# Designing a minibinder against an Acinetobacter thiol:disulfide interchange protein

The target is a thiol:disulfide interchange protein from Acinetobacter, or possibly one domain of it.

Target sequence: MSYNNDSLHTQSSFIIDEHHINTTLLPLSQAIKYVKGSGKRTIYEFSDPDCPFCEELEQLLLNINDLTIYLFLFPVTEIHPNAEFRANQIWNAKDRYAAWENYMLYRTAPDTSGDGENTPIEQNIALGRQLEITGTPTFFLENGFRVEGVLPAEDIERLLYQAE

Starting 71-residue binder: GERILERLRRIAIFLLNFLIPNYKGFNRRTVERMLERVRKITNIEEMLRLARRYFAFYLEFMRYRRRRRRQ

Co-folded model of the target and the binder:
């Protein structure tokens, strides 16, 4: 372990423990923010627009209210060759969350540029690796607790309640 | 009816089980949760939607694998 190789010893200042991250460090300008109802509960979601399990999570989230979602588009391009292009299209849309939902629920892509030159998508990919995200969907509760995969809406509600 | 639902269920389960050893974009826990859901679906339209989506994903993955083998 080298003296000045801080990346090995401090690999991510985000990681608190096996199950938690420090959400106050998340770069929210790289996320799509959406507020449902009062918005009093918060999740930080990392999702790939071409992942079928992320599509299922979006369906389930339709039934959860009083929620603020910070969506970090996180394409897994090794497997989904068009996912980064899609993420850039969604980011470049006038209403980003509407474009995201329309694509995830109905597979209708926005009519926008897939160029990533001025989007945060490459930064989100790097961020997800710093957060040790190994699959999609992954989201973090407001207390930093890591949730991997798709849960029934009632289980998501229970987790949200416990994190309040 | 019920025979069609069960055939669609078997297809969806087969496709999900294909994904476990072959896809690194999500963890095994995600697939296991989806298997639990698929076993309980009673609506034919919902089962068909899932089977179609998993099959589309399977086709995308198989095209990706063929490209990598050529390179």
């Amino acid at each position: 372990m080298s003296y000045n190789n801080d990346s090995l010893h401090t690999q991510s200042s985000f990681i608190i423990d096996e199950h938690h991250i420090n959400t106050t460090l998340l770069p929210l300008s790289q996320a799509i923010k959406y507020v449902k109802g009062s918005g009093k509960r918060t999740i930080y979601e990392f999702s790939d627009p071409d992942c079928p399990f992320c599509e299922e999570l979006e369906q389930l989230l339709l039934n959860i209210n009083d929620l603020t979602i910070y969506l970090f588009l996180f394409p897994v391009t090794e497997i989904h060759p068009n996912a980064e292009f899609r993420a850039n299209q969604i980011w470049n849309a006038k209403d980003r969350y509407a474009a995201w939902e329309n694509y995830m629920l109905y597979r209708t892509a926005p009519d926008t540029s897939g160029d990533g030159e001025n989007t945060p998508i490459e930064q989100n990919i790097a961020l997800g690796r710093q957060l040790e995200i190994t699959g999609t969907p992954t989201f973090f509760l407001e207390n930093g607790f890591r949730v991997e995969g798709v849960l029934p809406a009632e289980d998501i509600e229970r987790l949200l309640y416990q994190a309040e | 009816g019920e025979r069609i639902l069960e055939r669609l269920r078997r297809i969806a389960i087969f496709l999900l089980n294909f994904l476990i050893p072959n896809y690194k974009g999500f963890n095994r826990r995600t697939v296991e949760r989806m298997l639990e859901r698929v076993r309980k679906i009673t609506n034919i339209e919902e089962m068909l939607r899932l089977a179609r989506r998993y099959f589309a994903f399977y086709l995308e993955f198989m095209r990706y694998r063929r490209r990598r083998r050529r390179q």

The target's site includes a helix bearing Pro52, Phe53, Glu55 and Glu56, loops around His80 and Thr136, and the stretch from Glu148 to Asp155. All structures and outcomes described here are computed predictions, and none has been measured. The starting binder has no reliably modelled position on the target.

## R37K and F57E

The first variant changes Arg37 in binder helix 2 and Phe57 in helix 3, neither of which has defined contacts yet. The result is a large predicted gain, and both substitutions are kept. Lys37 forms a salt bridge with target Glu56, while Glu57 lies against target Pro52 and hydrogen-bonds to His80. These polar pairings may help fix the binder's orientation, though their contributions cannot be separated.

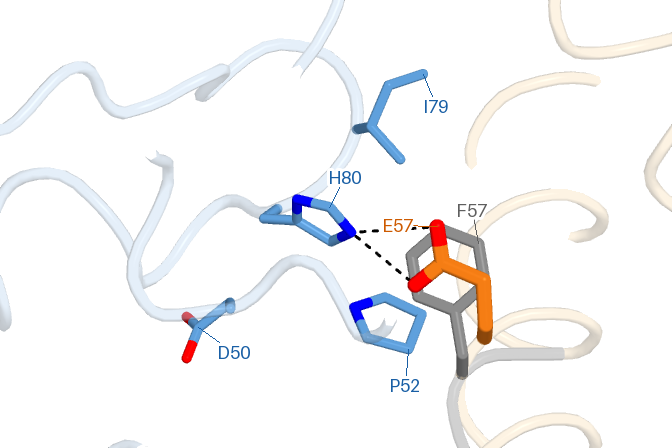
F57E near target Pro52 and His80, with the old side chain gray, the new one orange and target residues blue. In every panel, a dashed line is a polar contact in that particular model; a bond that most other predictions lack is treated as absent in the text.

## R63M

Arg63, in binder helix 3, has no lasting contact with the target. With methionine there, the modelled interaction is essentially unchanged, and the substitution is dropped. Met63 also fails to engage the target.

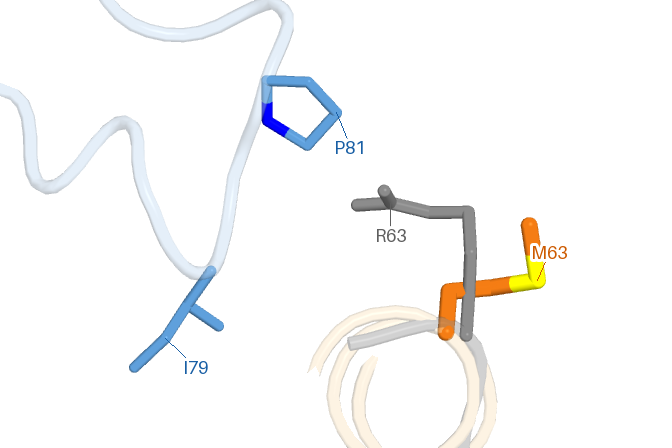
R63M with target Ile79 and Pro81.

## E60A

Binder Glu60, in helix 3, rests against target His80. Shortening it to alanine makes little predicted difference, so glutamate stays. Ala60 only grazes target Ile79 and His80, suggesting that the original contact is dispensable.

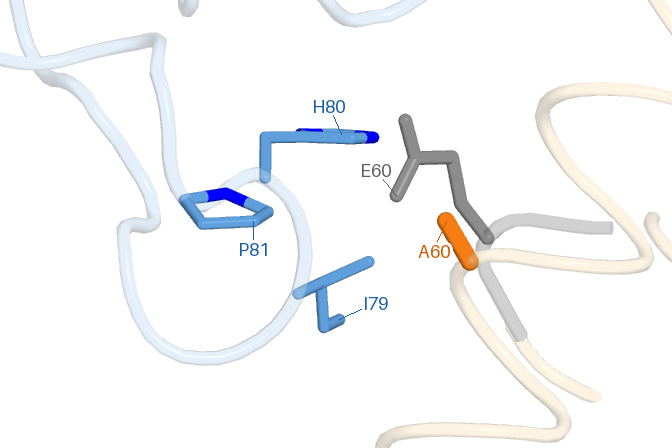
E60A with target Ile79, His80 and Pro81.

## R33Y

Arg33, in binder helix 2, just brushes target Val150, Leu151 and Pro152. Tyrosine makes the modelled interaction stronger, and this becomes the best design so far. Tyr33 packs against those residues and target Leu60 and Glu56, hydrogen-bonding to the last. Binder Met34 also reaches target Val150. Tyrosine probably suits this spot because its ring covers nonpolar surface while its hydroxyl serves the neighboring carboxylate.

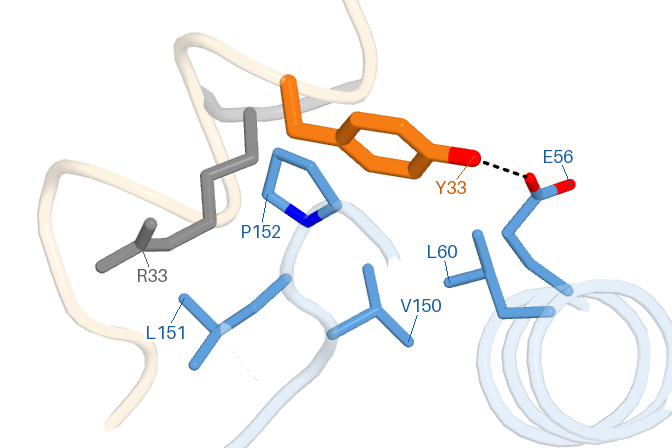
R33Y with target Glu56, Leu60, Val150, Leu151 and Pro152.

## M34E and R63E

Binder Met34, in helix 2, touches target Phe53, Glu56 and Val150, whereas Arg63 has no stable partner. Changing both to glutamate brings a large predicted loss. Glu34 keeps only the Phe53 packing and puts a negative charge near target Glu56, a plausible source of repulsion. Glu63 remains unengaged, and binder Tyr54 and Glu60 lose contact with target Pro52 and His80, respectively.

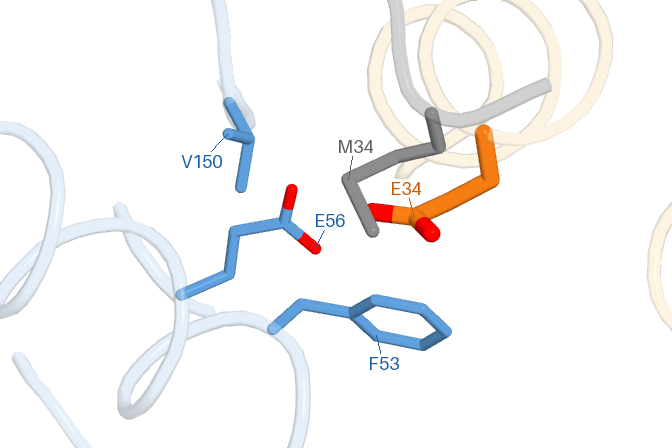
M34E with target Phe53, Glu56 and Val150.

## R49Y and R63E

This variant pairs R63E with a substitution at Arg49, a helix 3 residue that skims target Gln59. Predicted binding stays level, and neither is kept. Tyr49 hydrogen-bonds to target Glu55 without evident benefit. Glu63, still unpartnered, is tolerated here, which points to M34E as the likelier cause of the previous loss.

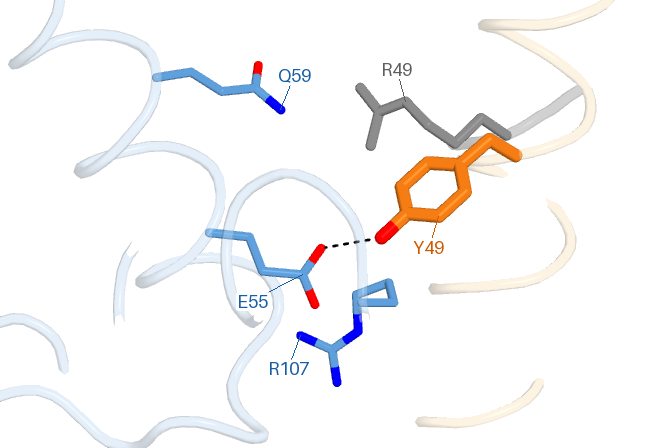
R49Y with target Glu55, Gln59 and Arg107.

## E57D

Binder Glu57 packs against target Pro52 and His80 and hydrogen-bonds to the histidine. Aspartate, one carbon shorter, leaves the modelled interaction about as strong, and glutamate is retained. Asp57 preserves the hydrogen bond and the Pro52 contact, so either acid seems adequate.

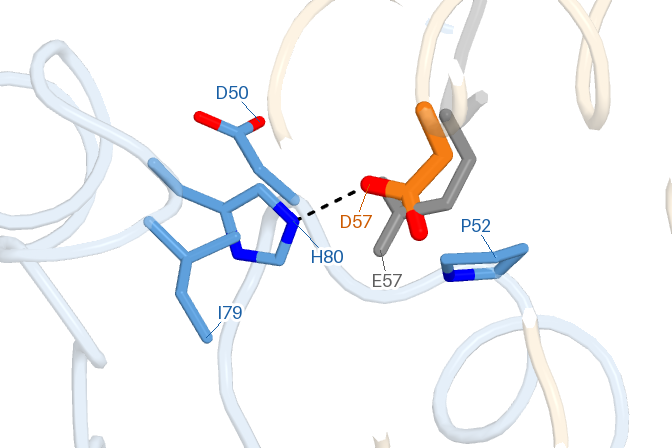
E57D with target Pro52 and His80.

## Y33I and E57H

Both binder residues donate or accept a hydrogen bond: Tyr33 with target Glu56, and Glu57 with target His80. Replacing them weakens the modelled interaction greatly, and the binder no longer has a dependable placement. Isoleucine lacks tyrosine's reach and hydroxyl, and histidine lacks the negative charge; either difference could be responsible.

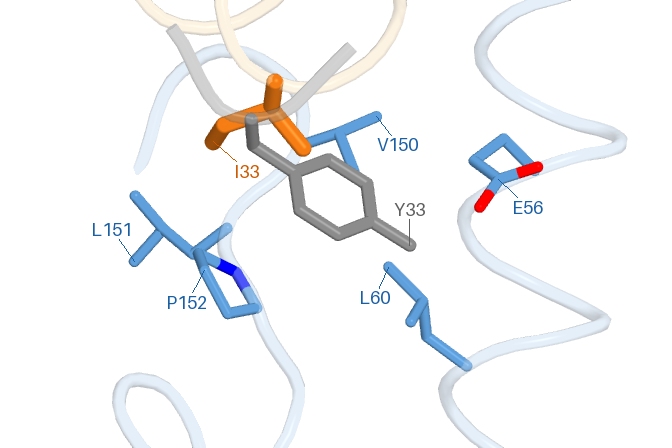
Y33I with target Glu56, Leu60, Val150 and Pro152.

## R63M with Tyr33 present

Methionine again replaces the unengaged binder Arg63, now in the design carrying Tyr33. There is no appreciable predicted change, and arginine remains. As before, Met63 finds no steady partner.

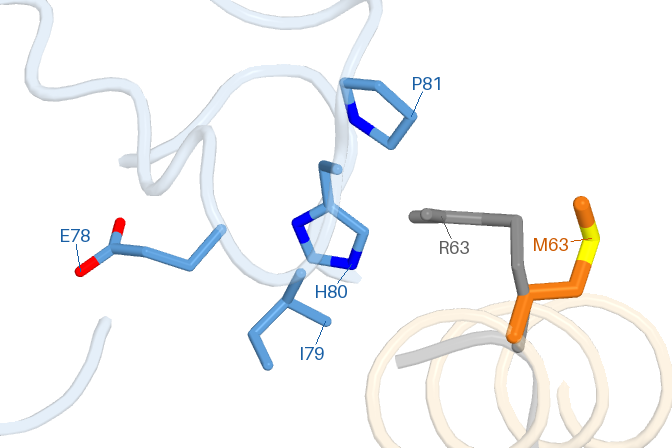
R63M with target Glu78, Ile79, His80 and Pro81.

## K37E and R53S

Binder Lys37 pairs with target Glu56. Binder Arg53, in helix 3, forms a salt bridge with target Glu55, hydrogen-bonds to the Asp50 backbone and touches Pro52, although it lies near the like-charged Arg107. The double substitution produces a large predicted loss, with no trustworthy binding arrangement. Removing both positive charges and adding an acid probably mismatches this acidic target helix.

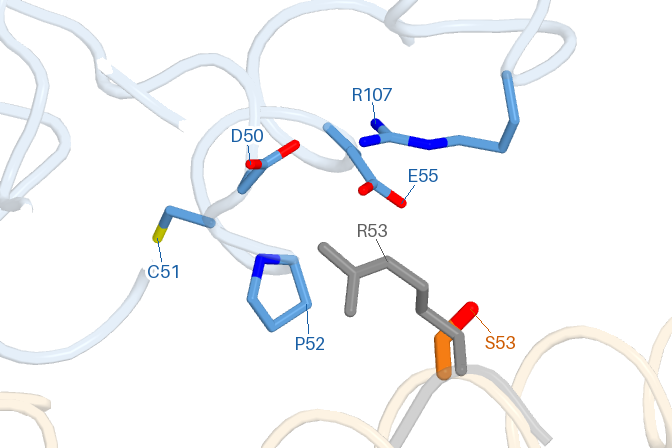
R53S, overlaid on the earlier design's pose, with target Asp50, Pro52, Glu55 and Arg107.

## M34R

Binder Met34, lying against target Phe53, Glu56 and Val150, now becomes arginine. The modelled interaction gets much weaker. Arg34 gains a salt bridge to target Glu56 but loses Val150, while binder Tyr23 and Glu60 lose target Cys51 and His80, respectively. Since variants with either charge fare badly, this position appears to need a nonpolar side chain.

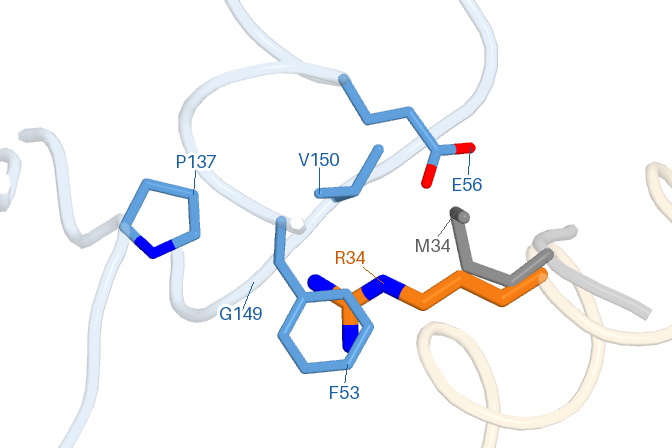
M34R with target Phe53, Glu56 and Val150.

## N27H and R53L

Asn27, in a binder loop, lightly touches target Glu148 and Leu151; binder Arg53 engages target Asp50, Pro52 and Glu55. Together, these substitutions give a predicted loss. His27 makes a backbone hydrogen bond with target Glu148 and packs against Leu151, but Leu53 retains only Pro52. Losing the arginine's polar bonds is a likely cost, even though binder Arg49 now pairs with target Glu55.

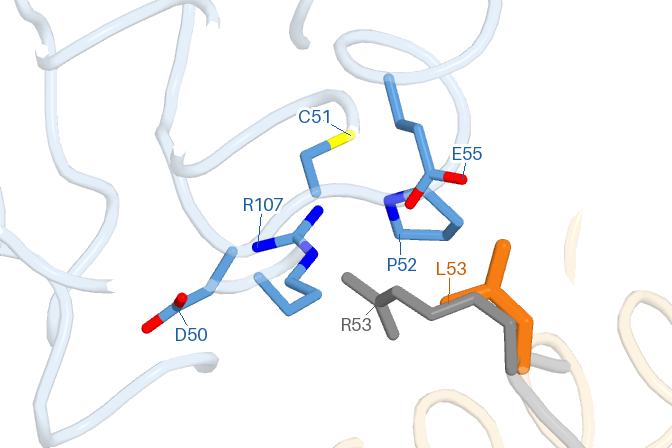
R53L with target Asp50, Pro52, Glu55 and Arg107.

## R67Y

Near the end of binder helix 3, Arg67 hydrogen-bonds to the backbone of target Glu78. Predicted binding holds steady with tyrosine, which is not adopted. Tyr67 makes no persistent contact, so this peripheral bond seems to contribute little.

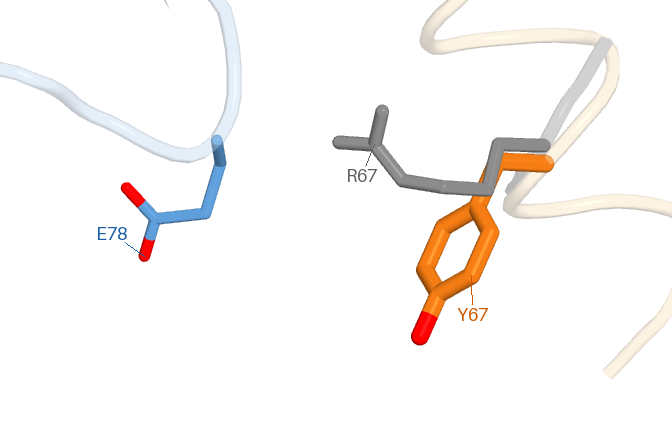
R67Y with target Glu78.

## V31P and M62K

Neither Val31 in binder helix 2 nor Met62 in helix 3 steadily touches the target. Substituting both yields a predicted gain, making this the best design so far.

The new residues stay out of the interface too, but other contacts shift. Binder Ile20 meets target Phe53, and binder Asn27 packs against target Leu151 and forms a backbone hydrogen bond with Glu148. Binder Met34 lets go of target Val150. Proline near the start of helix 2 might reshape the preceding loop, but the contacts do not establish which substitution helps.

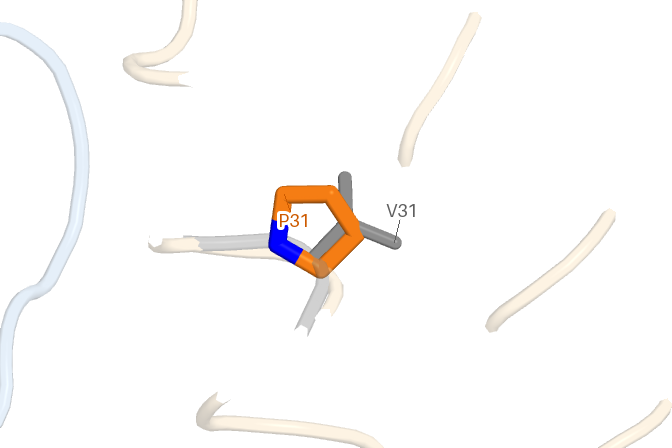
V31P, with no target residue near enough to be drawn.

## R29S

Arg29, in binder helix 2, lies along target Leu151 and forms a salt bridge with Asp155. With serine, the modelled interaction weakens. Ser29 makes only glancing contact with target Val150 and Leu151, and binder Asn27 also loses Leu151. Arginine's length and charge probably both matter, supplying packing and an ion pair.

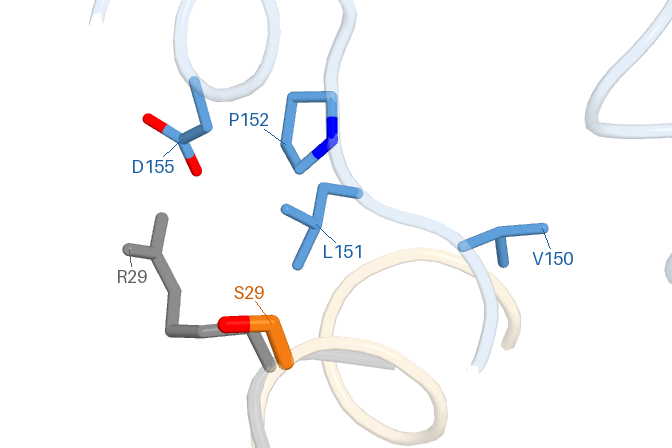
R29S with target Leu151 and Asp155.

## T30S and E60R

Binder Thr30, in helix 2, packs against target Val150 and hydrogen-bonds to its backbone; binder Glu60 touches target His80. A large predicted loss follows these two substitutions. Ser30 keeps the Val150 contacts, but Arg60 scarcely meets the His80 loop, and binder Phe26 loses target Thr136 and Pro137. Either substitution could be disturbing the binder's seating.

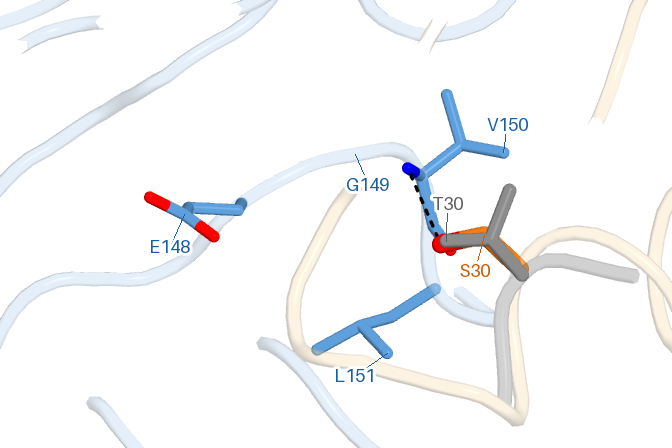
T30S with target Gly149, Val150 and Leu151.

## F26K and E60R

Binder loop residue Phe26 nestles among target Phe53, Thr136, Pro137 and Gly149. It becomes lysine, and Glu60, beside target His80, again becomes arginine. The modelled interaction is far weaker. Lys26 leaves that patch, forming a salt bridge with target Glu18 and a backbone hydrogen bond to Glu148. Other contacts loosen, including binder Ile20 with target Phe53. Lost aromatic packing is a plausible cause, but Arg60, again only skimming the target, may contribute.

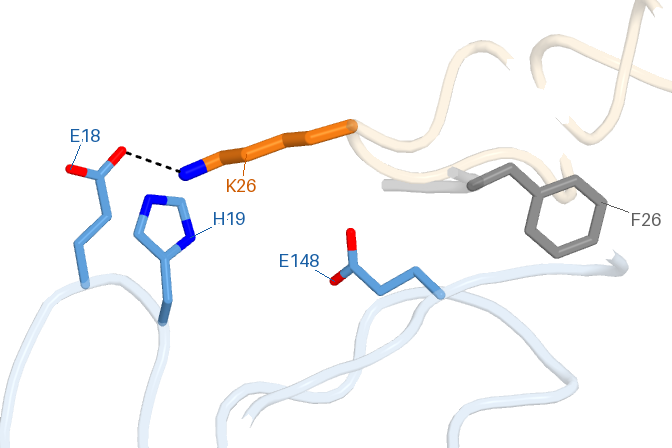
F26K, with the old binder overlaid on the new pose, near target Glu18, His19 and Glu148.

## N27Y and R29S

Binder Asn27 and Arg29 both touch target Leu151 and bond to Glu148 and Asp155, respectively. This variant shows a predicted loss, much like R29S alone. Tyr27 preserves the backbone bond and Leu151 packing but apparently cannot make up for the missing salt bridge. Binder Ile20 and Phe26 also shed contacts.

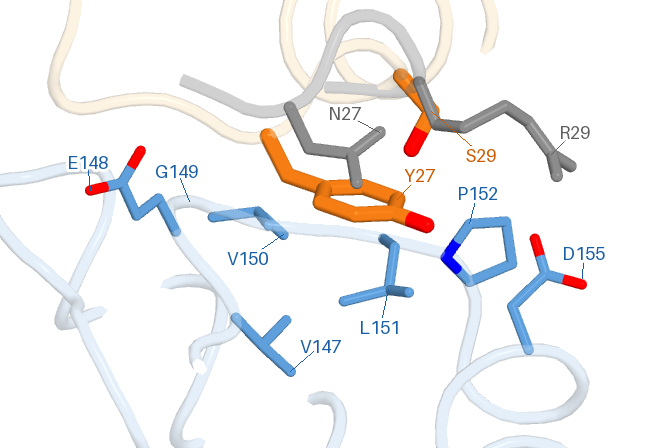
N27Y and R29S with target Glu148, Leu151 and Asp155.

## T30S

Here binder Thr30, against target Val150, is changed on its own, removing just a methyl group. The modelled interaction gets weaker. Ser30 keeps the hydrogen bond and packing and adds target Gly149, yet binder Phe26 loses target Thr136 and Pro137, and binder Ile20 loses target Phe53. The methyl may help position the neighboring loop. The greater loss when E60R accompanies T30S suggests that Arg60 carries its own penalty.

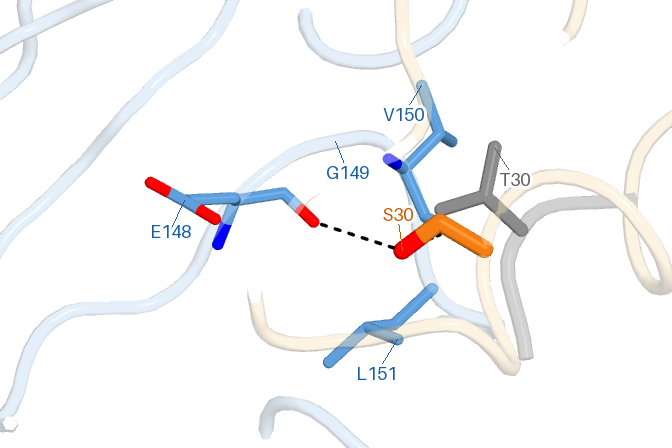
T30S with target Gly149, Val150 and Leu151.

## The final design

The best design overall carries V31P, R33Y, R37K, F57E and M62K. It shows a large predicted gain over the start and has a confidently modelled interface.

Final sequence: GERILERLRRIAIFLLNFLIPNYKGFNRRTPEYMLEKVRKITNIEEMLRLARRYFAEYLEFKRYRRRRRRQ

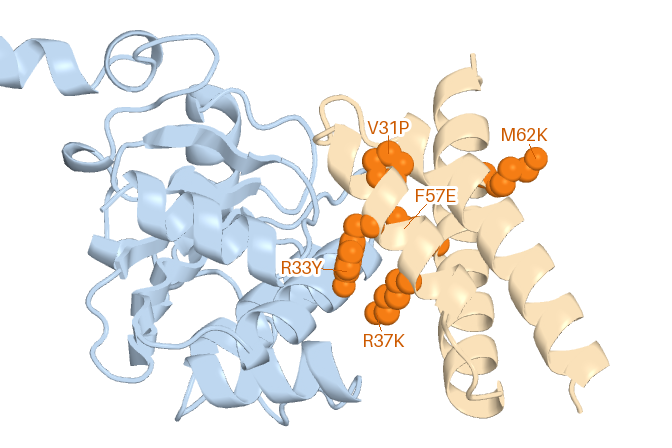
The whole final complex, with the target pale blue, the binder pale orange and side chains that differ from the start as orange spheres.

## What this target wants from a binder

The predictions favor nonpolar cover for target Phe53, supplied by binder Leu16, Leu19, Ile20, Tyr23, Phe26 and Met34. Along the target's Val150 stretch, they favor threonine at binder position 30 and tyrosine at 33, each combining packing with a hydrogen bond.

Around this core, the favored designs match the target's acids: binder Arg29 with Asp155, Lys37 with Glu56, and Arg53 with Glu55. Either acid at binder position 57 can bond to target His80. Evidence for positions 26, 37 and 53, and for needing an acid at 57, comes from paired substitutions and is less certain. Binder Pro31 and Lys62 are favored together, while positions 49, 63 and 67 tolerate the changes tried.

The predictions argue against a charge at binder position 34, serine at 29 or 30, and probably lysine at 26 or arginine at 60. In these models, a new salt bridge does not make up for disrupted packing at the core.